The target is nitroimidazole reductase NimA (pyridoxamine 5'-phosphate oxidase superfamily) from Actinomycetes.

Target sequence: MEDRRSLRELSRSDALRLLASVAVGRVVFTQRALPAIRPVNHVVTDGLVVFGTHDDSAVSAEVGRARGIVIAYEADEIDVASRTGWSVVVTGLATRVGESALADRYRQLLHPWVGTPNHVITLQPRLVTGFRLVPDLPPAALSAPRPTS

Starting minibinder sequence: NHDVDLDPGESAAEQMEKLLGLARRMAKSLPPLAKVALGALAEHMRRFVSRKLANGKEVSYQTLADIKELLKAQYRQLAS

Computed backbone of the complex, before any changes:
């Protein structure tokens, strides 16, 4: 392939908007000092990334045990044919929502693909990094160097 | 003691160096795998700050305070 691609950094607001535009991401967390990863579905609401976990979820167990844990949350949308798209990583503190009307509302907003999650976890976005993969078509060396003036 | 006072009058780079020092002090009390896990988070945060500065962006005091609190939260999980 002769066409090249480059990464363009996203603003925080654009990154969070893109994250909100998809329903599935990946939670990266620490369990017994080792990295673990789980796919989950999410919504972005109330300034938070909200995701659900099912019965025997390692991530929910860690969040409950430690009363909040640092996670990274990643989502992306890459078109393989065009080799363009975007990726977003949010780093922050994940905490479990106690059983309440709020937890029930979050469950309703989460349209889970596998079944109703029994635990609702929120992630407050502290560090947000995002990139867009775009065609890199600068004028070739055939574009004369700009004359200095 | 596993804390550090950030000085908003210092540069973001100087404040980040203090946060890396905090991470190293916290790591001393951790088992080997936990030292690696805390170090990886600290390095991730160093790269985040470094990228912002290299791109001519400011790194706010609030961002550095957030980094401190996340490092402390990770230490708490690893130490428990």
């Amino acid at each position: 392939m002769e066409d090249r691609r480059s990464l363009r950094e996203l603003s925080r607001s654009d990154a969070l908007r893109l994250l909100a535009s998809v329903a599935v991401g990946r939670v990266v967390f620490t369990q017994r000092a080792l990295p673990a990863i789980r796919p989950v579905n999410h919504v972005v609401t109330d300034g938070l990334v909200v995701f659900g976990t099912h019965d025997d979820s390692a991530v929910s167990a860690e969040v409950g045990r430690a009363r909040g844990i640092v996670i990274a949350y990643e989502a992306d949308e890459i078109d393989v044919a065009s080799r363009t798209g975007w990726s977003v990583v949010v780093t922050g503190l994940a905490t479990r929502v106690g059983e309440s009307a709020l937890a029930d509302r979050y469950r309703q907003l989460l349209h889970p693909w596998v079944g109703t999650p029994n635990h609702v976890i929120t992630l407050q976005p502290r560090l947000v990094t995002g990139f867009r993969l775009v065609p890199d078509l600068p004028p070739a060396a055939l574009s004369a160097p700009r004359p200095t003036s | 003691n596993h804390d550090v006072d950030l000085d908003p009058g210092e540069s973001a780079a100087e404040q980040m160096e203090k946060l890396l020092g905090l991470a190293r002090r916290m790591a001393k009390s951790l088992p080997p795998l936990a030292k690696v896990a805390l170090g990886a988070l600290a390095e991730h945060m160093r790269r985040f700050v470094s990228r912002k500065l290299a791109n001519g962006k400011e790194v706010s005091y609030q961002t550095l305070a957030d980094i401190k609190e996340l490092l402390k939260a990770q230490y708490r999980q690893l130490a428990s």

All structures and outcomes here are computed predictions, untested by experiment.

## Variant 1

The L70I/Q74F variant is likely to bind far less avidly than its parent, the starting design. On binder helix 3, L70 nestles against target V70, G92, L93 and R126, while Q74 grazes target T30 and V70. The variant cannot be placed reliably on the target, so crowding by the branched isoleucine or bulky phenylalanine is only a guess. The parent stays.

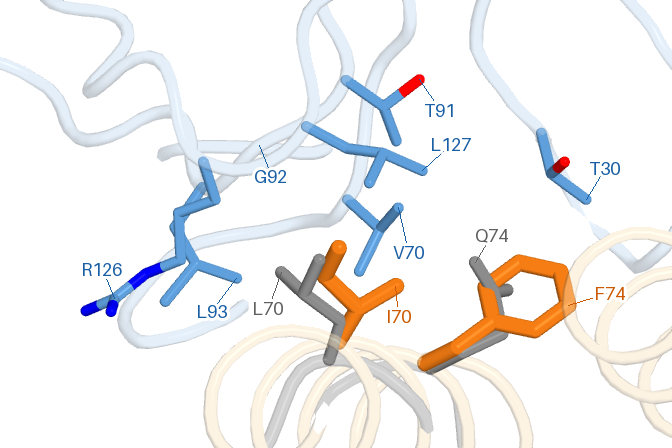
L70I/Q74F near target T30, V70, L93 and R126, with old side chains gray, new ones orange and target residues blue. Throughout, dashed lines are the polar contacts of just the one model drawn; only those that persist from model to model count as bonds in the text.

## Variant 2

Predicted affinity after N55K/Q77M stands below the parent's. Binder N55 hydrogen-bonds to target E9, but lysine hardly reaches it despite the complementary charge, and binder K52 loses its salt bridge there too. Binder Q77 hydrogen-bonds to target E62 and the T30 backbone, whereas methionine only rests against T30. Lost polar contacts at either site could explain the decline.

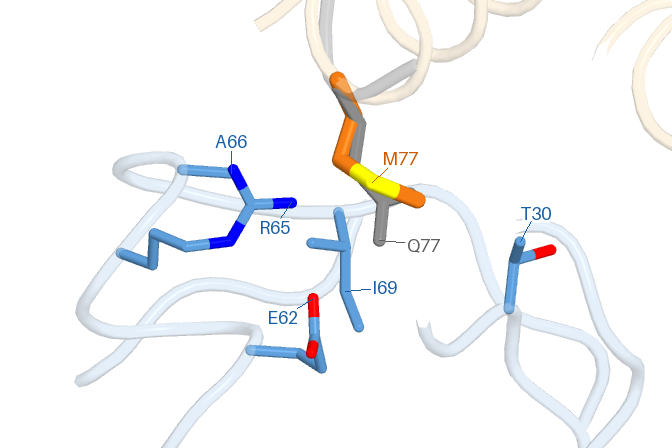
Q77M beside target T30, E62, A66 and I69.

## Variant 3

In the modelled complex, R51M/Q77G is an affinity-reducing change. Methionine keeps binder R51's contact with target F131 but gives up the salt bridge to E9 and hydrogen bond to T129. Glycine trades all of binder Q77's contacts for a backbone hydrogen bond to target R65. New packing between binder Q74 and target V70 apparently does not compensate.

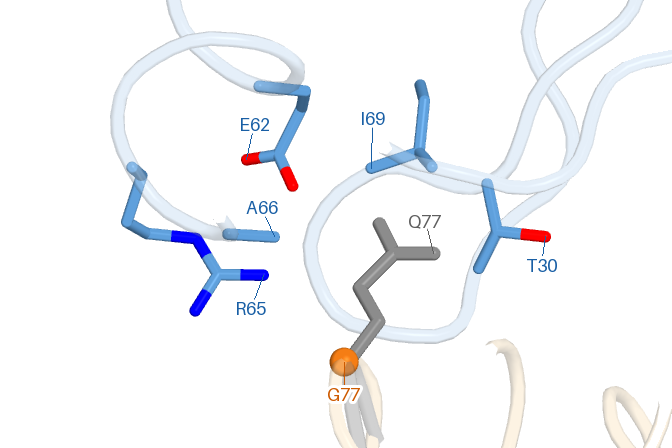
Q77G beside target T30, E62 and R65.

## Variant 4

The L33R/K72S variant is expected to bind more avidly than the parent. On binder helix 2, L33 only brushes the target loop residues A33 and L34, while the longer arginine lies against both. Binder position 72 makes no lasting contact either way, but binder E69 gains a salt bridge to target R126. Neither mutation can be credited alone, and both pass into the new parent.

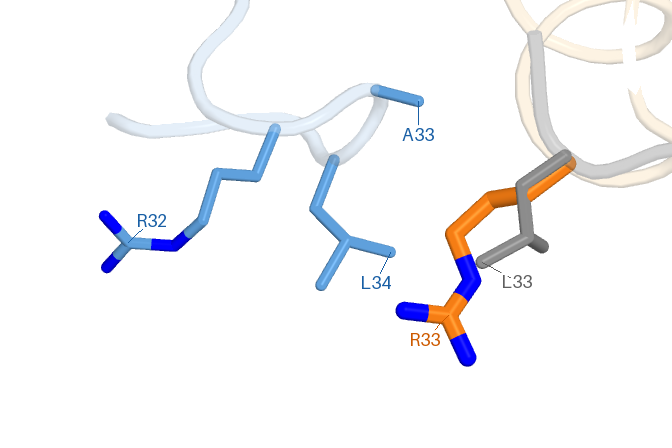
L33R beside target R32, A33 and L34.

## Variant 5

Computed affinity after N55H/I67W falls far below the parent's. In the parent, N55 hydrogen-bonds to target E9 and I67 sits against target L127. Tryptophan may be too large for that spot, but no dependable complex emerges to show it.

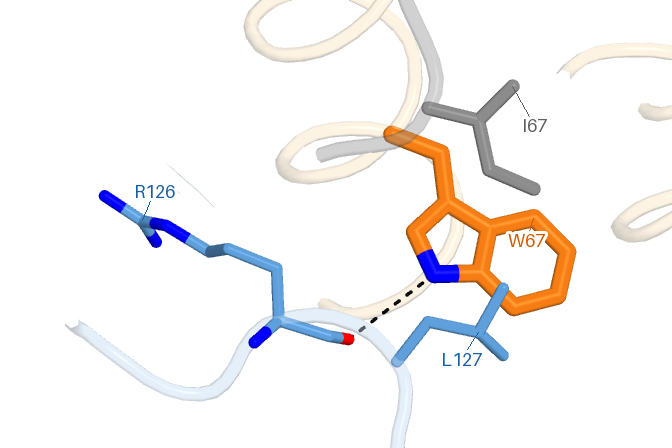
I67W near target R126 and L127.

## Variant 6

F48Y/Q74W is predicted to be a strongly affinity-reducing change. Binder F48 normally leans on target L127, and binder Q74 lies at the edge of target T30 and V70. An added hydroxyl or a large ring might disrupt this fit, though the variant's binding geometry is uncertain.

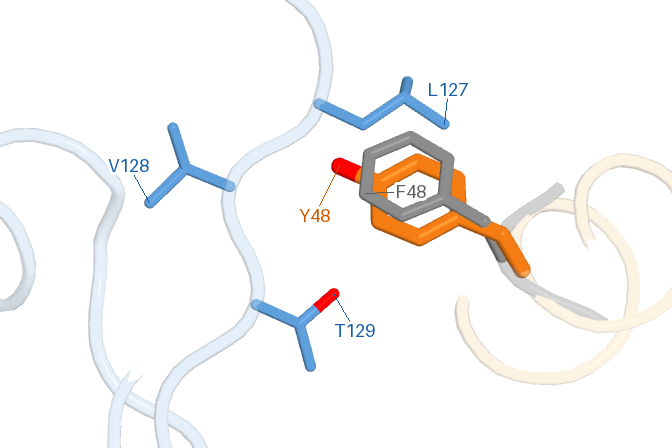
F48Y beside target L127, V128 and T129.

## Variant 7

The F48W/L78F variant is likely to bind much less avidly than the parent. Tryptophan retains target L127 and adds a hydrogen bond to T129, while phenylalanine retains target A33 and adds T30. However, binder L41 loses target V70. The larger rings may win local contacts at the expense of the overall fit.

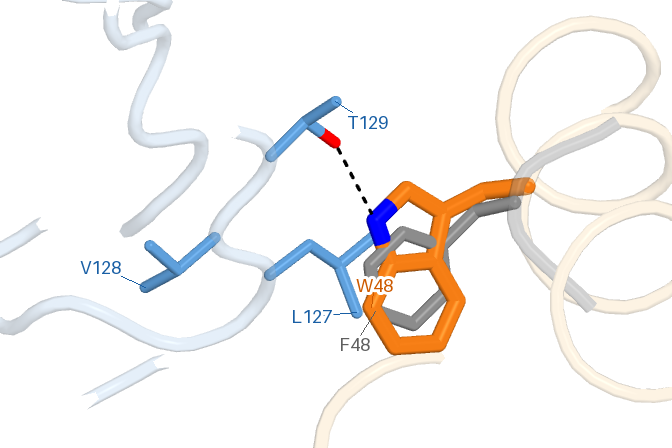
F48W beside target L127, V128 and T129.

## Variant 8

Modelled affinity after A37V/R51A stands far below the parent's. Binder A37 only skims target A33, and valine settles against both A33 and T30. Truncating binder R51, however, removes its salt bridge to target E9 and its packing against F131. Binder R33 and L78 also lose target L34 and A33, respectively, so the losses seem to outweigh the gain.

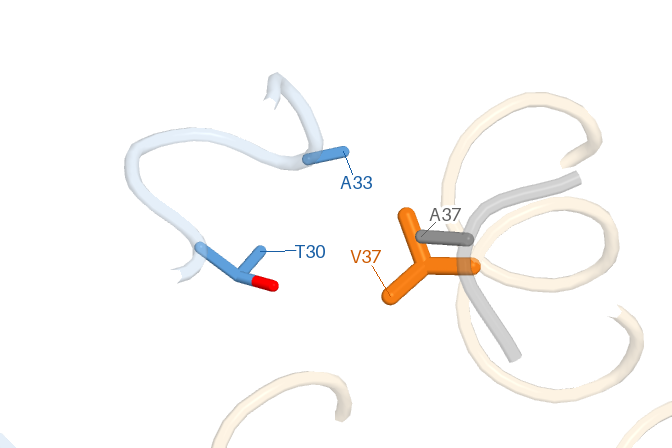
A37V near target T30 and A33.

## Variant 9

For the complex, D66L/Q77F is computed to be a sharply affinity-reducing change. Leucine cannot reproduce binder D66's salt bridge to target R126, nor phenylalanine binder Q77's hydrogen bonds to target T30 and E62. This is a plausible cause, although the variant has no trustworthy bound structure.

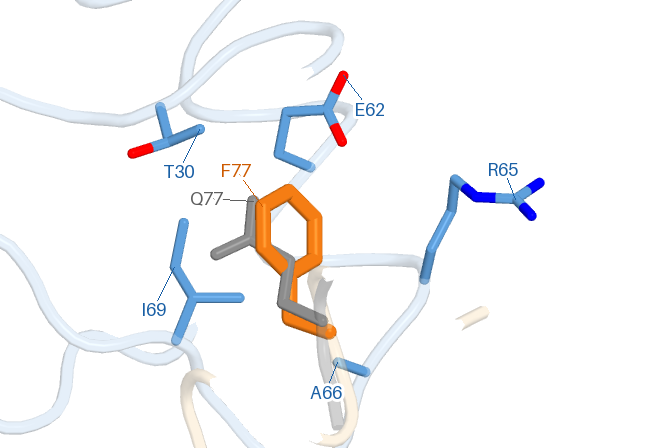
Q77F among target T30, E62, A66 and I69.

## Variant 10

The M45A/Q77H variant is predicted to bind more avidly than the parent. Histidine preserves glutamine's hydrogen bond to target E62 and contacts with A66 and I69, and it replaces the T30 backbone bond with packing. Alanine largely withdraws from target L127, which binder L70 now reaches, perhaps because removing methionine lets the helices settle differently. Both mutations are carried forward and share the credit.

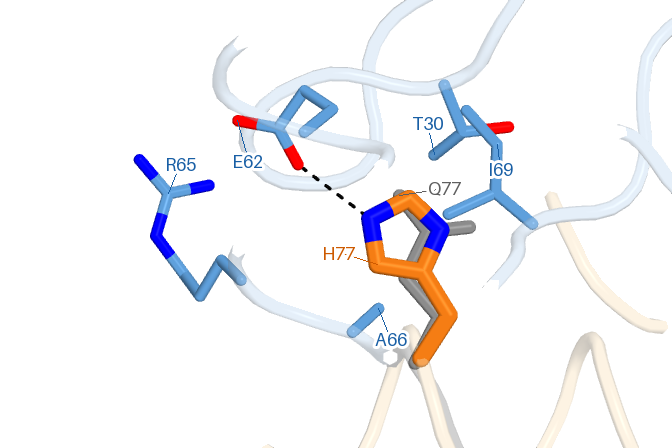
Q77H among target T30, E62, A66 and I69.

## Variant 11

Expected affinity after A45V/D66E is below that of the new parent. Valine restores packing between binder position 45 and target L127, and glutamate keeps aspartate's packing and salt bridge with target R126. These contacts do not explain the decline.

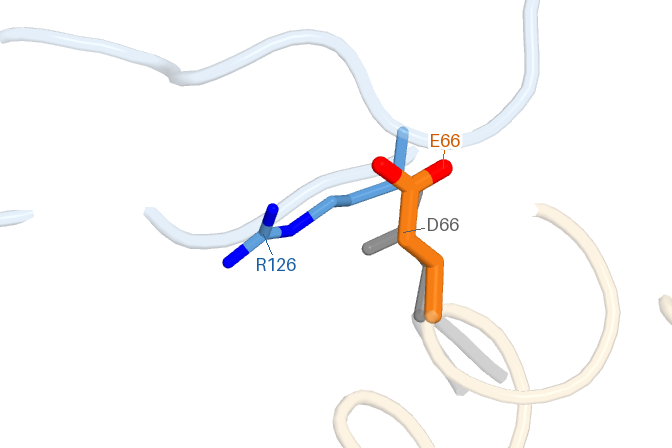
D66E beside target R126.

## Variant 12

D66W/L70K is modelled as a strongly affinity-reducing change. It removes the binder D66 charge that pairs with target R126, and puts a positive charge where binder L70 meets target V70, G92, R126 and L127. Both seem ill suited to a nonpolar patch bordered by arginine, though the variant's placement is unresolved.

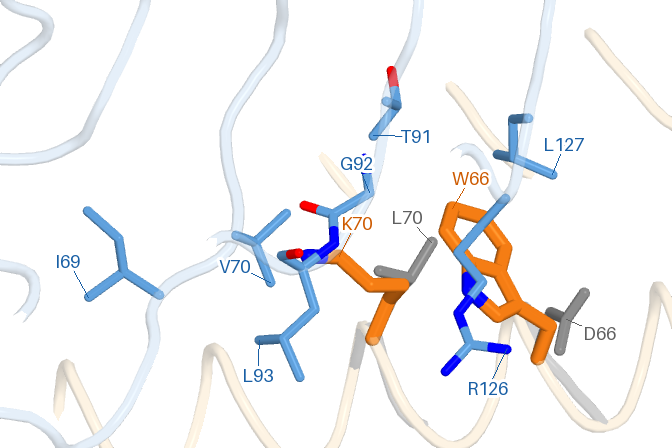
D66W/L70K, laid onto the parent's pose, near target V70, G92, R126 and L127.

## Variant 13

The A45M/H77K variant is likely to bind far less avidly than the parent. Lysine forms a salt bridge with target E62 and keeps I69, but loses histidine's contacts with T30 and A66. As methionine returns to target L127, binder L70 loses that contact, suggesting that the two side chains compete for it.

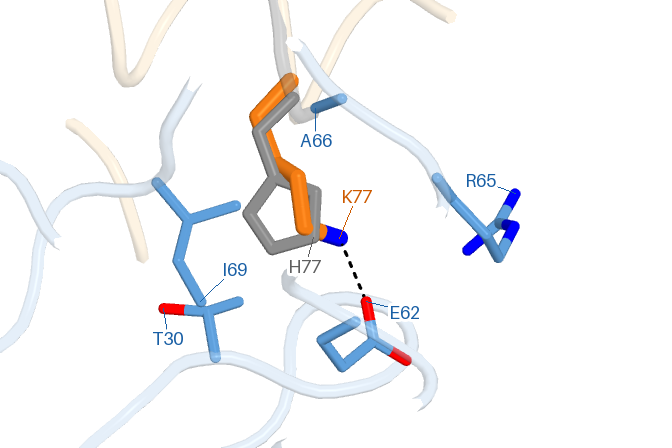
H77K among target T30, E62, A66 and I69.

## Variant 14

Predicted affinity after L41M/E69K sits below the parent's. Methionine contacts target V70 just as leucine does. At binder position 69, a salt bridge to target R126 gives way to two neighboring positive charges, making repulsion the likelier cause, although it is not tested alone.

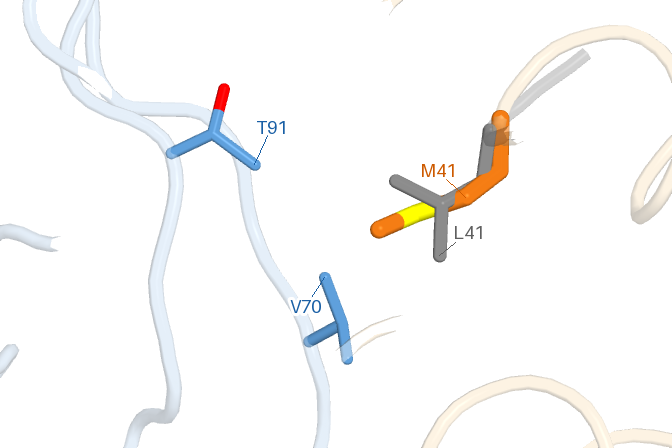
L41M near target V70 and T91.

## Variant 15

In the computed complex, R33A/S72K is a roughly affinity-neutral change. Alanine loses arginine's contact with target L34 and only grazes target A33, while binder position 72 still has no steady partner. The arginine's packing thus looks dispensable, and variant 4 may have benefited more from losing leucine. The parent keeps R33 and S72.

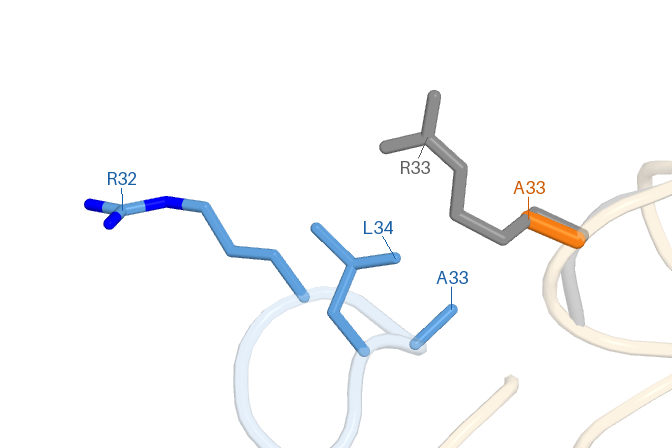
R33A beside target R32, A33 and L34.

## Variant 16

The R33K/A34M variant is expected to bind less avidly than the parent. Lysine holds target A33 but loses L34, and methionine presses against that same A33, which alanine only skims. Binder Q74 loses the hydrogen bond it makes to target T30 in the parent, and binder L78 loses target A33. Extra bulk at this loop may displace binder helix 3.

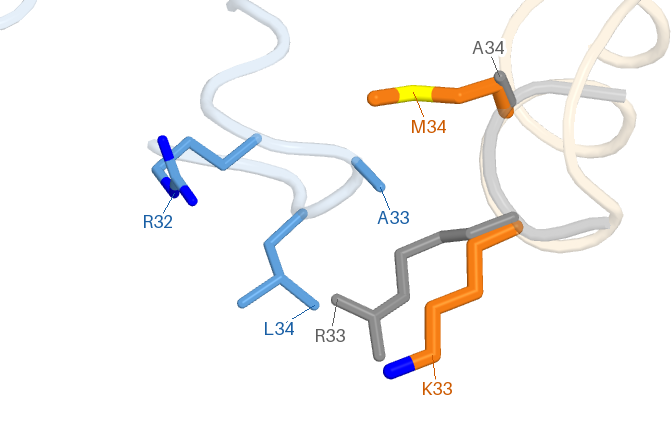
R33K/A34M beside target R32, A33 and L34.

## Variant 17

Computed affinity after A73Y/Q74L stands far below the parent's. Binder A73 lies just within reach of target V70 and L93, where tyrosine may not fit. Leucine cannot supply binder Q74's hydrogen bond to target T30. Without a reliable model of the complex, both explanations remain tentative.

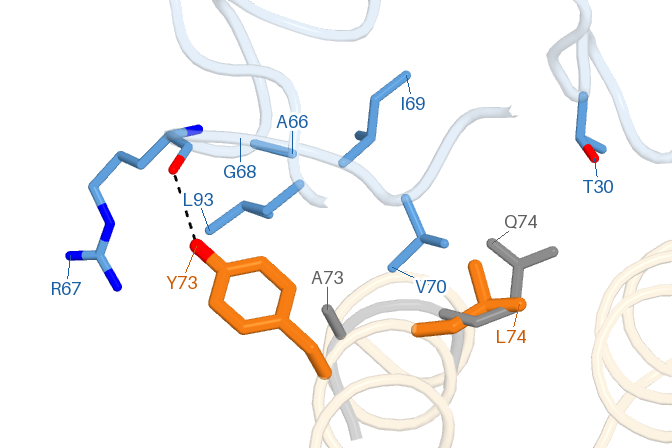
A73Y/Q74L near target T30, V70 and L93.

## Variant 18

L41T/Q74W is predicted to be a severely affinity-reducing change. Binder L41 and Q74 both rest against target V70, and Q74 also hydrogen-bonds to target T30. Threonine offers less nonpolar surface and tryptophan demands more room. As with every replacement of Q74, each paired with another mutation, no convincing bound arrangement emerges.

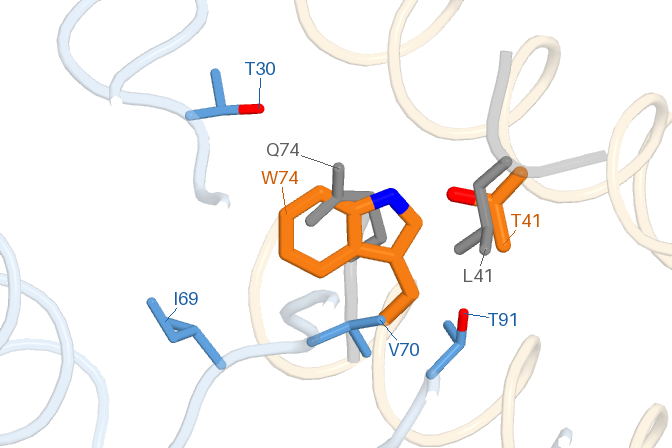
L41T/Q74W near target T30, V70 and T91.

## Variant 19

The A45F/R51I variant is likely to bind much less avidly than the parent. Unlike alanine, phenylalanine lies firmly against target T91 and L127, and binder A37 gains contact with target A33. Yet binder L70 again loses target L127, and isoleucine forfeits binder R51's contact with target F131. Either loss could matter, and the parent stays.

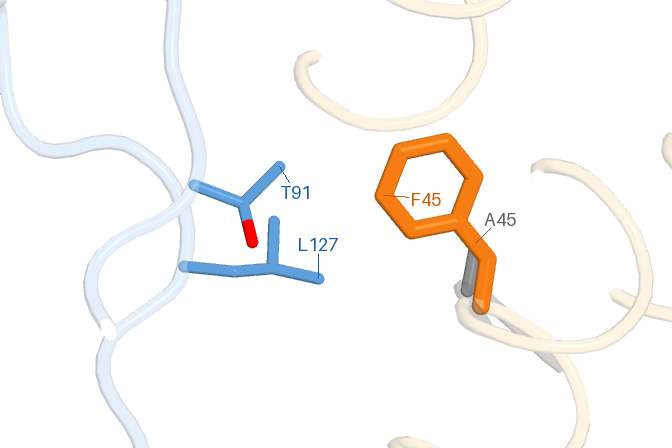
A45F near target T91 and L127.

## What the target favors

The best design overall is variant 10, which carries L33R/M45A/K72S/Q77H and is predicted, with a confidently modelled interface, to bind far more tightly than the start.

Final sequence: NHDVDLDPGESAAEQMEKLLGLARRMAKSLPPRAKVALGALAEHARRFVSRKLANGKEVSYQTLADIKELLSAQYRHLAS

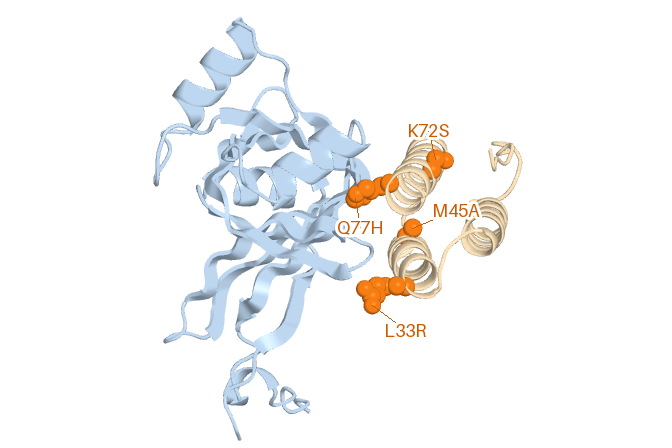
The whole final complex, with the target pale blue, the binder pale orange and side chains that differ from the start as orange spheres.

The predictions favor a nonpolar core in which binder L41, F48, I67 and L70 cover the target strand residues V70 and L127. A small residue at binder position 45 appears to help L70 reach both.

Around that core, they favor matched polar partners. Acidic binder D66 and E69 pair with target R126, while binder H44, N55 and Q74 hydrogen-bond to target T91, E9 and T30, respectively. Binder H77 combines a hydrogen bond to target E62 with packing against T30, A66 and I69. At the edges, the long binder R51 reaches target F131 and binder L78 meets target A33, whereas binder positions 33 and 72 seem more permissive.

The predictions disfavor larger side chains at binder positions 34, 45, 48, 67, 73 and 74, positive charge near target R126, and nonpolar replacements for the polar contacts. Because the mutations all come in pairs, these preferences are inferences, but they point to preserving the fit of both helices over adding a local contact.